# Reading a minibinder's interface with acyl carrier protein

A lone tryptophan sits in a loop of our target, an acyl carrier protein from Alphaproteobacteria, and hydrophobic side chains of a 91-residue minibinder gather around it. Elsewhere in the site, the binder's first and third helices meet a nonpolar patch and several acidic residues.

Target sequence: MTVSTTAIEAIIRDEIRSAQADRPTAKAGWEPQVDSLIMVSIAIRIEEEFNVKLPEAAMPPGGFDDENSCVAVFTQRVVELLDKQQAQQQPEGEKVL

Starting binder: QNLSKKEKRRRKRRKMMYYGDKFEDRIFEAAEVVESEEELLEQIELIMEDILAEVAEEEGEEDFYEAMRLYLRLAKDFLARIALRLKRRRQ

Modelled complex:
Amino acid sequence: MTVSTTAIEAIIRDEIRSAQADRPTAKAGWEPQVDSLIMVSIAIRIEEEFNVKLPEAAMPPGGFDDENSCVAVFTQRVVELLDKQQAQQQPEGEKVL
Amino acid sequence: QNLSKKEKRRRKRRKMMYYGDKFEDRIFEAAEVVESEEELLEQIELIMEDILAEVAEEEGEEDFYEAMRLYLRLAKDFLARIALRLKRRRQ
Repeated sequence: MTVSTTAIEAIIRDEIRSAQADRPTAKAGWEPQVDSLIMVSIAIRIEEEFNVKLPEAAMPPGGFDDENSCVAVFTQRVVELLDKQQAQQQPEGEKVL
Repeated sequence: QNLSKKEKRRRKRRKMMYYGDKFEDRIFEAAEVVESEEELLEQIELIMEDILAEVAEEEGEEDFYEAMRLYLRLAKDFLARIALRLKRRRQ
């Protein structure tokens, strides 16, 4: 399965915006733009769309102050996981000596 | 007939918000009576156990339980810091 970086980013942006739309608006000024609920929603969506499991370490406990930072971090992790999956499925055939 | 995937995700998020609001409220309440950040973190672990037990009993789905467990684990340290910051600003 080949997945473009642009497609990954679009899915993450869609989930962030959908999750923010579900939030009640009356919050104190201390909430980050992407909080831990939204990060878990992204992780679930990523597992559904790309069949990878994000490690908890990919999700900072304080969330993200803005959408673009969040998209960049999660996209990078998805790319890394997809690359590792492909490398593990095709161990390099070392030359027979 | 079947709910769309988008609507199923929305329902899951709303359930998580319900339990997340309980978690926040109990953390902020605990912060008013503890004497240290370490004591607050100990109380938060007990609060997490209580809420996850309620989730297991009321919702029954393993995937939802695991999502809630992850959510609370990610939120706990941030909420602790915020609760203590707000307490000190009122003093």

Every structure and binding outcome here is computed rather than measured in a laboratory. Each mutant is made from the template, the best binder so far, and compared with it.

## p.Arg9Asn

Binder Arg9, in helix 1, forms salt bridges with target Glu15 and Glu48 while lying against the like-charged Arg45. Can a short, neutral amide stand in?

The mutant ranks far lower. Asn9 rests against Glu48 without either bridge, suggesting that this position needs charge and reach.

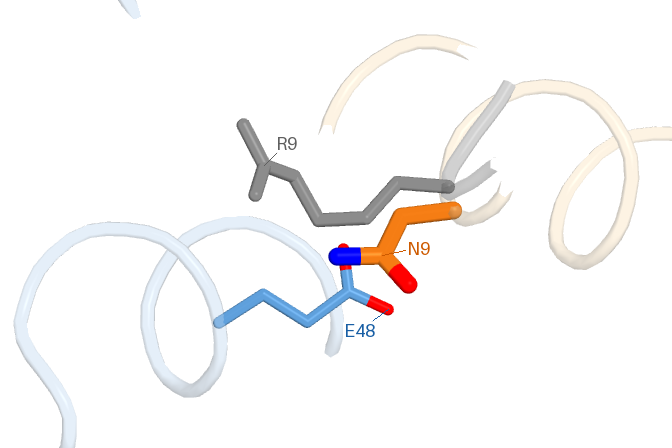
The p.Arg9Asn site near target Glu48, with the old binder overlaid on the new pose, the old side chain gray, the new one orange and target residues blue. Only one of the repeated predictions is pictured each time, with dashes for its possible hydrogen bonds; some don't hold up in repeat predictions, and the text doesn't count them.

## p.Lys12Ile

Binder Lys12, in helix 1, only grazes target Ile44. Does so marginal a position matter?

The modelled interaction gets stronger, and this mutant becomes the template. Ile12 also just grazes Ile44, so the contacts do not explain the gain.

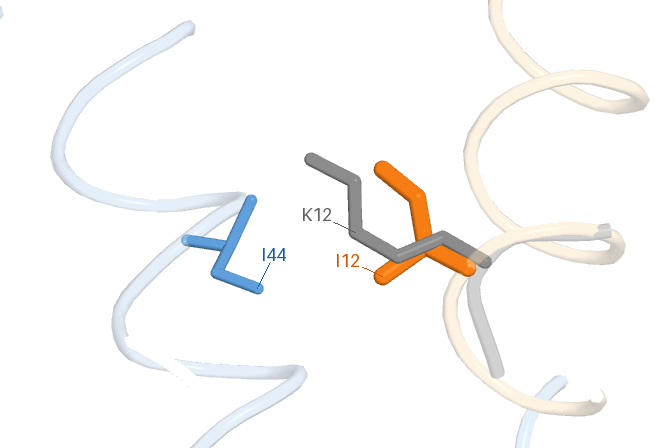
The p.Lys12Ile site beside target Ile44.

## p.Leu70Lys

In helix 3, binder Leu70 nestles against target Val40, Glu56 and Met59. Would lysine profit from the nearby acid?

The mutation is predicted to destabilize the complex greatly. Lys70 hardly reaches those residues, probably sacrificing hydrophobic packing with no salt bridge in return.

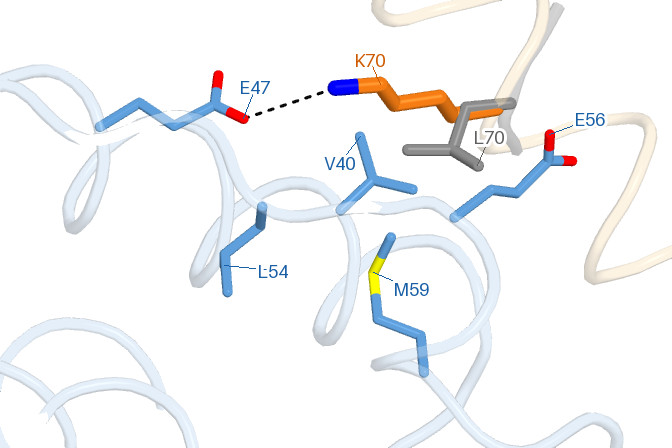
The p.Leu70Lys site among target Val40, Leu54, Glu56 and Met59.

## p.Phe78Met

Binder Phe78, in helix 3, lies against target Trp30 and Pro32. Is its ring required?

The ranking hardly moves, and the template stays. Met78 keeps Pro32 but loses Trp30, so a flexible nonpolar chain seems adequate.

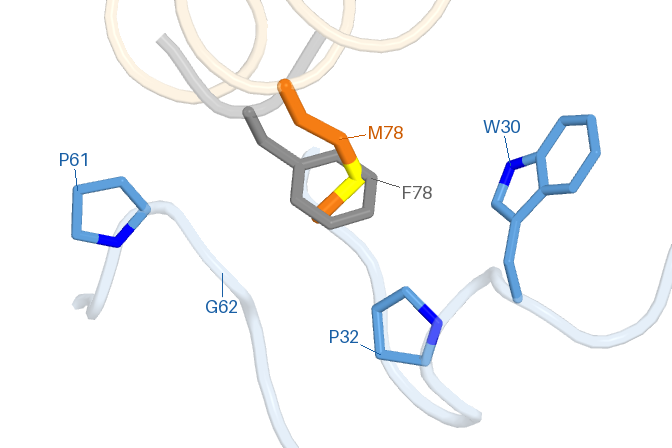
The p.Phe78Met site with target Trp30, Pro32, Pro61 and Gly62.

## p.Arg13Glu + p.Ala67Leu

Binder Arg13, in helix 1, bridges target Glu15 and Asp22 and touches Ser18, Ala19 and Ser41. Binder Ala67, in helix 3, skims target Val40 and Ile44. What comes of reversing the first's charge and enlarging the second?

The pair ranks lower. Glu13 turns to target Arg23 and Leu37, while Leu67 packs against Ile44. Losing the original bridges may outweigh these contacts, though neither mutation is tested alone.

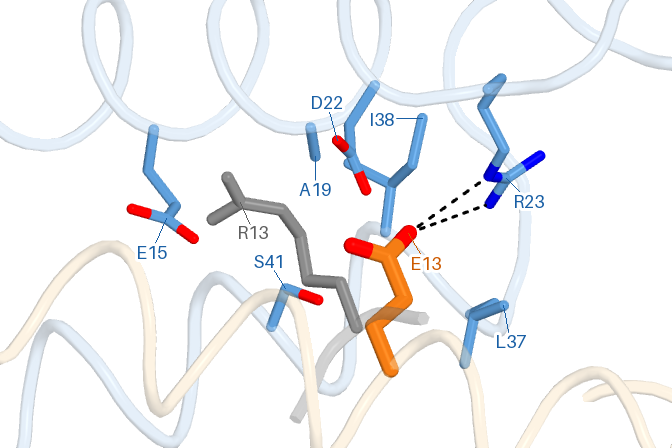
The p.Arg13Glu site with target Glu15, Asp22, Arg23 and Leu37.

## p.Leu79His

Binder Leu79, in helix 3, leans on target Trp30. How does a more polar ring fare?

Predicted stability is about the same, and leucine stays. His79 has no lasting target contact, suggesting that this part of the packing is dispensable.

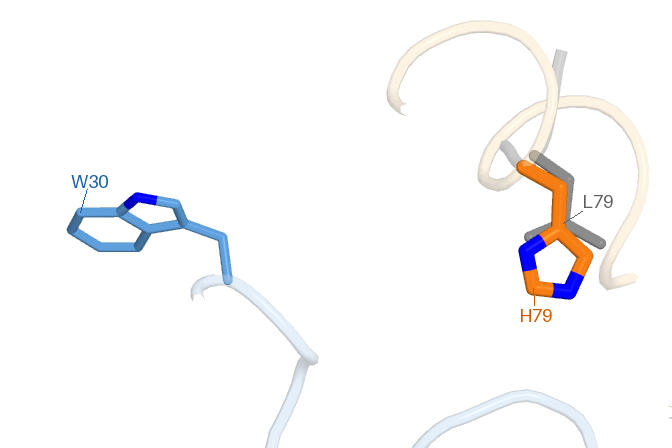
The p.Leu79His site beside target Trp30.

## p.Arg73Lys + p.Phe78Tyr

In helix 3, binder Arg73 pairs with target Glu56, and binder Phe78 covers Trp30 and Pro32. What do two conservative mutations do?

The mutant ranks level with the template and is not kept. Lys73 preserves the salt bridge. Tyr78 preserves the packing and hydrogen-bonds to the Trp30 backbone, perhaps merely replacing a bond to water.

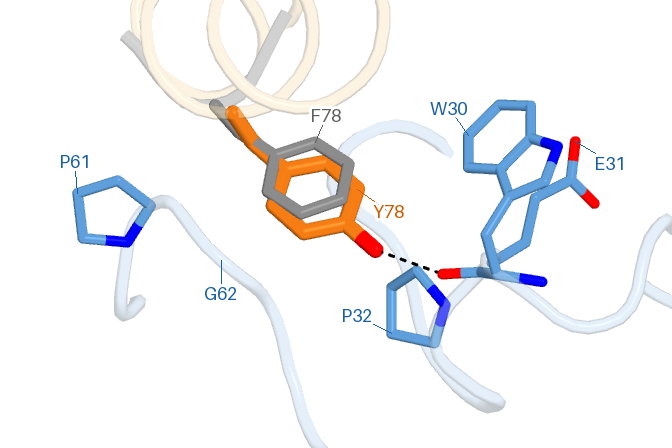
The p.Phe78Tyr site with target Trp30, Glu31 and Pro32.

## p.Arg10Gln + p.Arg73Tyr

Binder Arg10, in helix 1, bridges to target Asp22, as binder Arg73 does to Glu56. What if both become neutral?

The modelled interaction gets weaker. Each replacement only brushes its former partner. The lost bridges are the likely cost, despite new backbone hydrogen bonds from helix 3 to target Ser36 and Gly62.

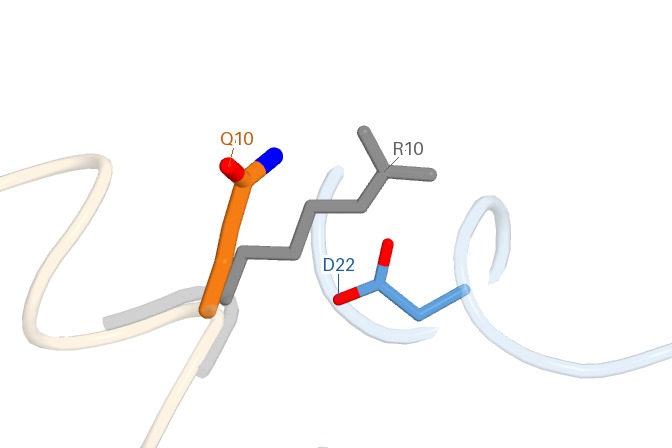
The p.Arg10Gln site beside target Asp22.

## p.Arg10Glu + p.Met17Lys

Along helix 1, binder Arg10 pairs with target Asp22, and binder Met17 touches target Leu37. How are an acid and a base received here?

Together they are predicted to destabilize the complex. Glu10 loses steady contact, and Lys17 scarcely meets Leu37. Repulsion from Asp22 and poorer packing could both contribute.

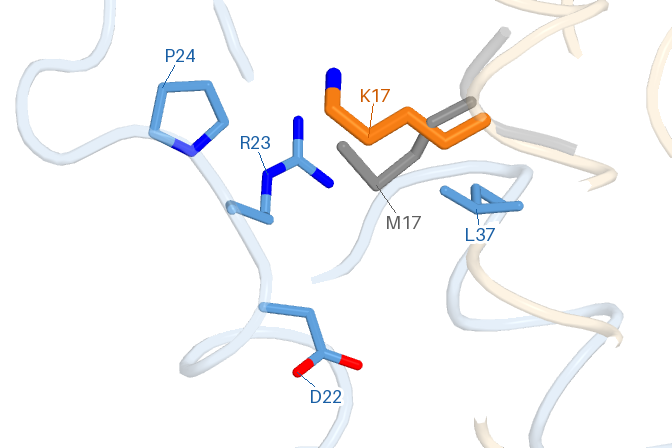
The p.Met17Lys site with target Asp22, Arg23, Pro24 and Leu37.

## p.Arg9Tyr + p.Leu79Phe

Binder Arg9 bridges target Glu15 and Glu48, while binder Leu79 meets Trp30. Do aromatic rings suit these places?

This mutant ranks lower. Tyr9 packs against target Ile44, Arg45 and Glu48 and hydrogen-bonds to Glu48, while Phe79 finds no stable partner. New salt bridges form nearby, but those of Arg9 are probably missed again.

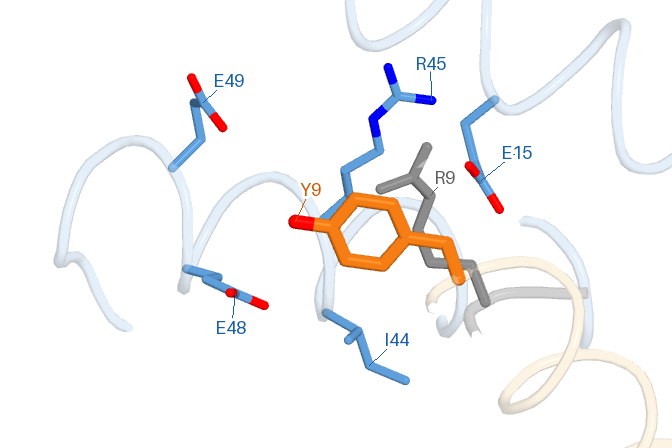
The p.Arg9Tyr site with target Glu15, Ile44, Arg45 and Glu48.

## p.Met17Arg + p.Glu24Arg

Binder Met17 rests on target Leu37. Further along helix 1, Glu24 pairs with target Lys27 but sits near the like-charged Glu31. What happens with arginine at both positions?

The pair is predicted to stabilize the complex and joins Ile12 in the template. Arg17 retains Leu37 despite approaching target Arg23, and Arg24 settles against Trp30. That packing and relief of the Glu31 repulsion may help, but the credit cannot be divided.

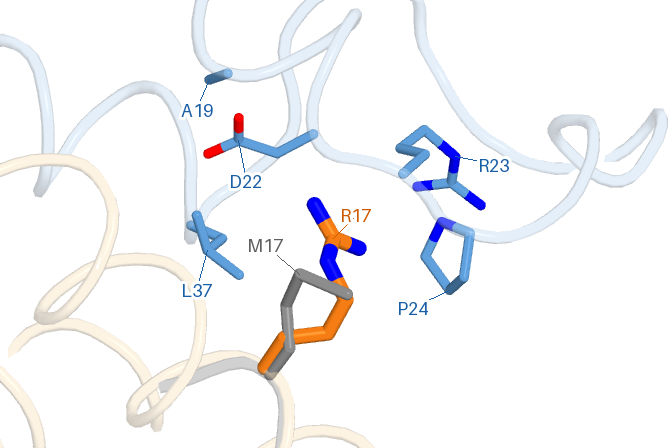
The p.Met17Arg site with target Asp22, Arg23 and Leu37.

## p.Arg73Ala

Binder Arg73 forms a salt bridge with target Glu56. What does trimming it to alanine do?

The modelled interaction is essentially unchanged, and the template stands. Ala73 hardly reaches Glu56, so the bridge appears optional. This hints that position 10 caused the loss in p.Arg10Gln + p.Arg73Tyr, although tyrosine and alanine may behave differently.

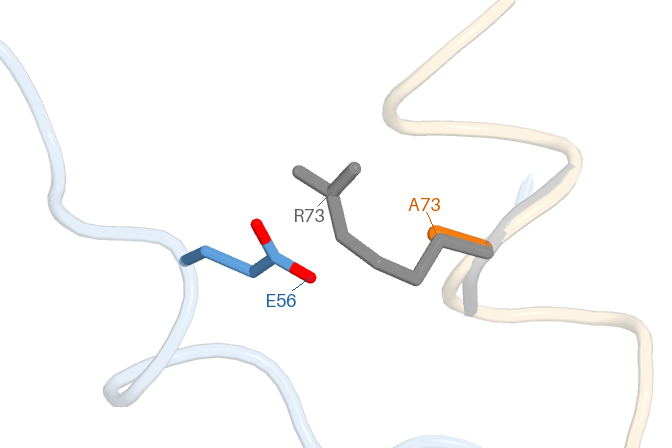
The p.Arg73Ala site beside target Glu56.

## p.Arg13His

Binder Arg13 still bridges target Glu15 and Asp22, and its packing now includes Leu37. Can histidine do this job?

The mutant ranks lower. His13 touches target Ala19, Leu37 and Ile38 and hydrogen-bonds to Ser41. It bridges neither acid, probably because it is shorter and mostly uncharged.

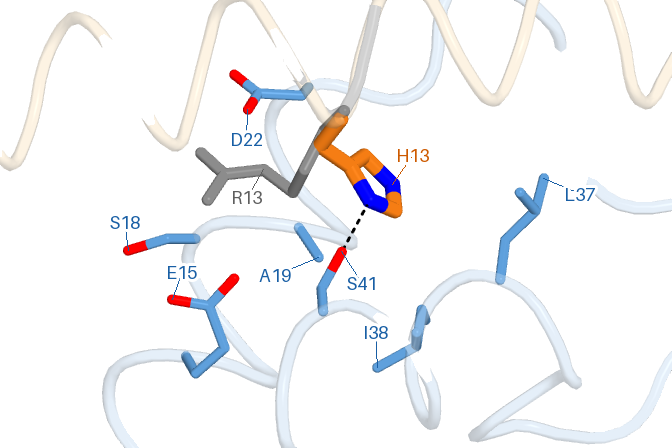
The p.Arg13His site with target Glu15, Asp22, Leu37 and Ser41.

## p.Arg17Met + p.Phe78Ile

Binder Arg17 contacts target Leu37, and binder Phe78 now spans Trp30, Pro32 and Gly62. What follows from restoring methionine while swapping the ring for a branched chain?

The modelled interaction weakens. Met17 packs against target Arg23 and Leu37, Ile78 keeps only Gly62, and binder Arg24 also leaves Trp30. Reduced packing on that loop is a plausible cause, though either mutation could be responsible.

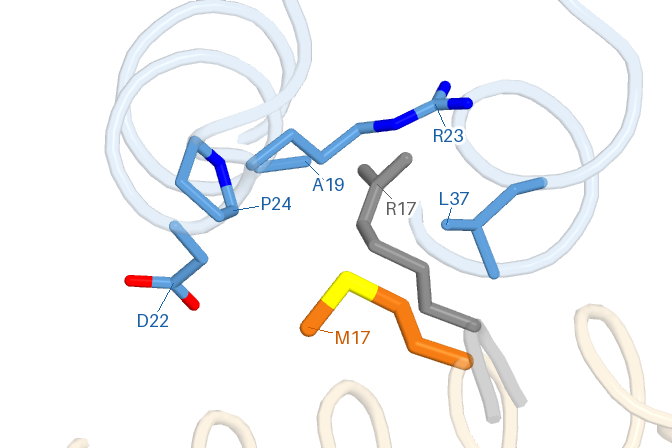
The p.Arg17Met site with target Asp22, Arg23 and Leu37.

## p.Ala75Ser

Binder Ala75, in helix 3, lightly touches target Ser36. Would a hydroxyl make a difference?

The ranking holds steady, and alanine stays. Ser75 makes the same glancing contact, apparently adding little.

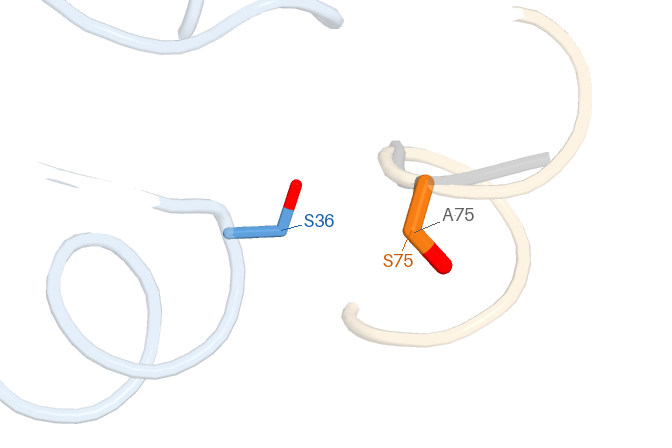
The p.Ala75Ser site beside target Ser36.

## p.Lys5Pro + p.Ala75Asp

Binder Lys5, early in helix 1, skims target Glu48, as binder Ala75 does Ser36. How do proline and an acid fit?

Predicted stability changes little, and neither is kept. Pro5 makes no steady contact and may be tolerated because it lies near the helix's start. Asp75 hydrogen-bonds to Ser36, with no net gain for the pair.

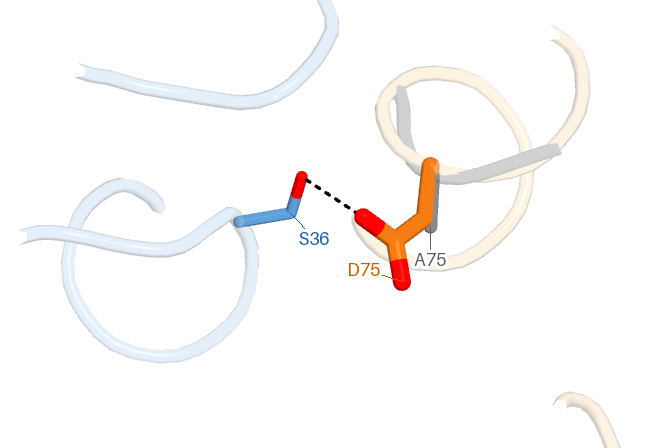
The p.Ala75Asp site beside target Ser36.

## p.Arg13Val

Binder Arg13 combines bridges to target Glu15 and Asp22 with broad packing. Can a compact hydrophobic residue serve?

The modelled interaction gets much weaker. Val13 retains only target Leu37. All the replacements tried here lose the same bridges, pointing to a need for arginine's length and charge.

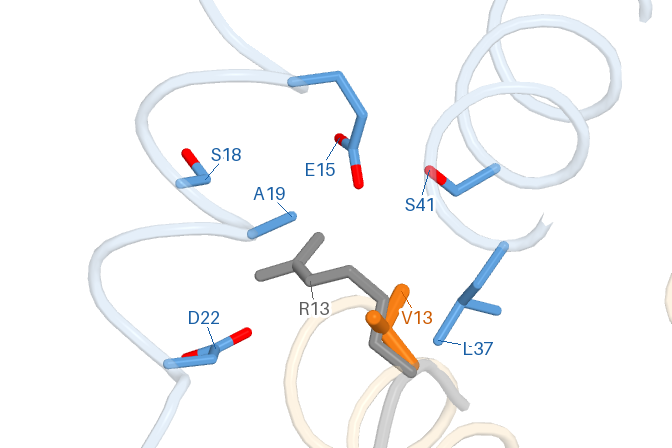
The p.Arg13Val site with target Glu15, Asp22, Leu37 and Ser41.

## p.Leu74Tyr

Binder Leu74, in helix 3, sits against target Met59. What does a larger side chain bring?

The mutant ranks far lower. Tyr74 reaches target Ser36 and Met39 as well as Met59, while binder Met16 loses target Ser41. The contacts alone do not explain so large a drop; crowding or a buried hydroxyl might.

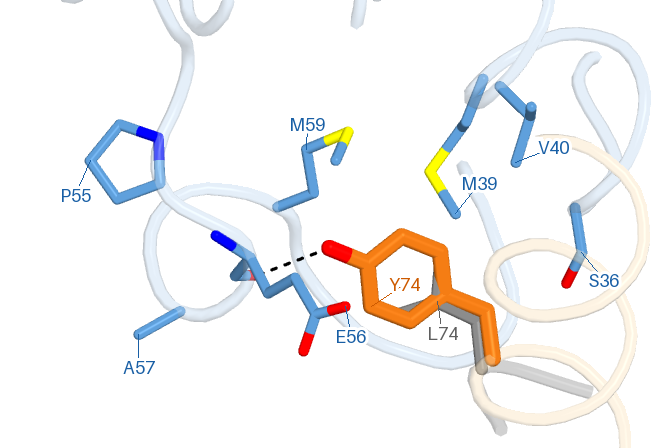
The p.Leu74Tyr site with target Ser36, Met39 and Met59.

## What this target asks of a binder

The best design carries p.Lys12Ile + p.Met17Arg + p.Glu24Arg. It ranks far higher than the start, and its interface is predicted with confidence.

Final binder: QNLSKKEKRRRIRRKMRYYGDKFRDRIFEAAEVVESEEELLEQIELIMEDILAEVAEEEGEEDFYEAMRLYLRLAKDFLARIALRLKRRRQ

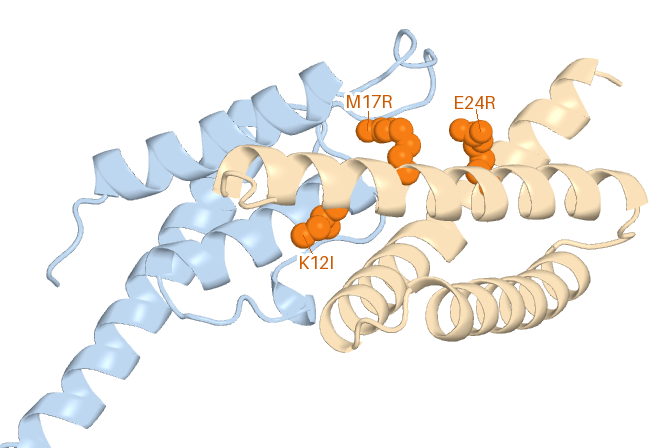
The final complex, with the target pale blue, the binder pale orange and its changed side chains Ile12, Arg17 and Arg24 as orange spheres.

On binder helix 1, the predictions favor long, positive side chains: above all Arg9 and Arg13, facing target Glu15, Asp22 and Glu48, and probably Arg10. They also favor isoleucine at 12 and arginines together at 17 and 24, against target Leu37 and Trp30.

On helix 3, they favor leucines at 70 and 74, beside target Met59. Position 78 accepts phenylalanine, methionine or tyrosine, all of which reach target Pro32, while 73, 75 and 79 look permissive. Binder Met16, Phe28, Tyr71 and Ile82 also line the interface but remain untested.

The predictions argue against removing the key arginines, putting lysine at 70 or enlarging 74 to tyrosine. An added hydrogen bond or broader contact does not by itself make a design rank higher.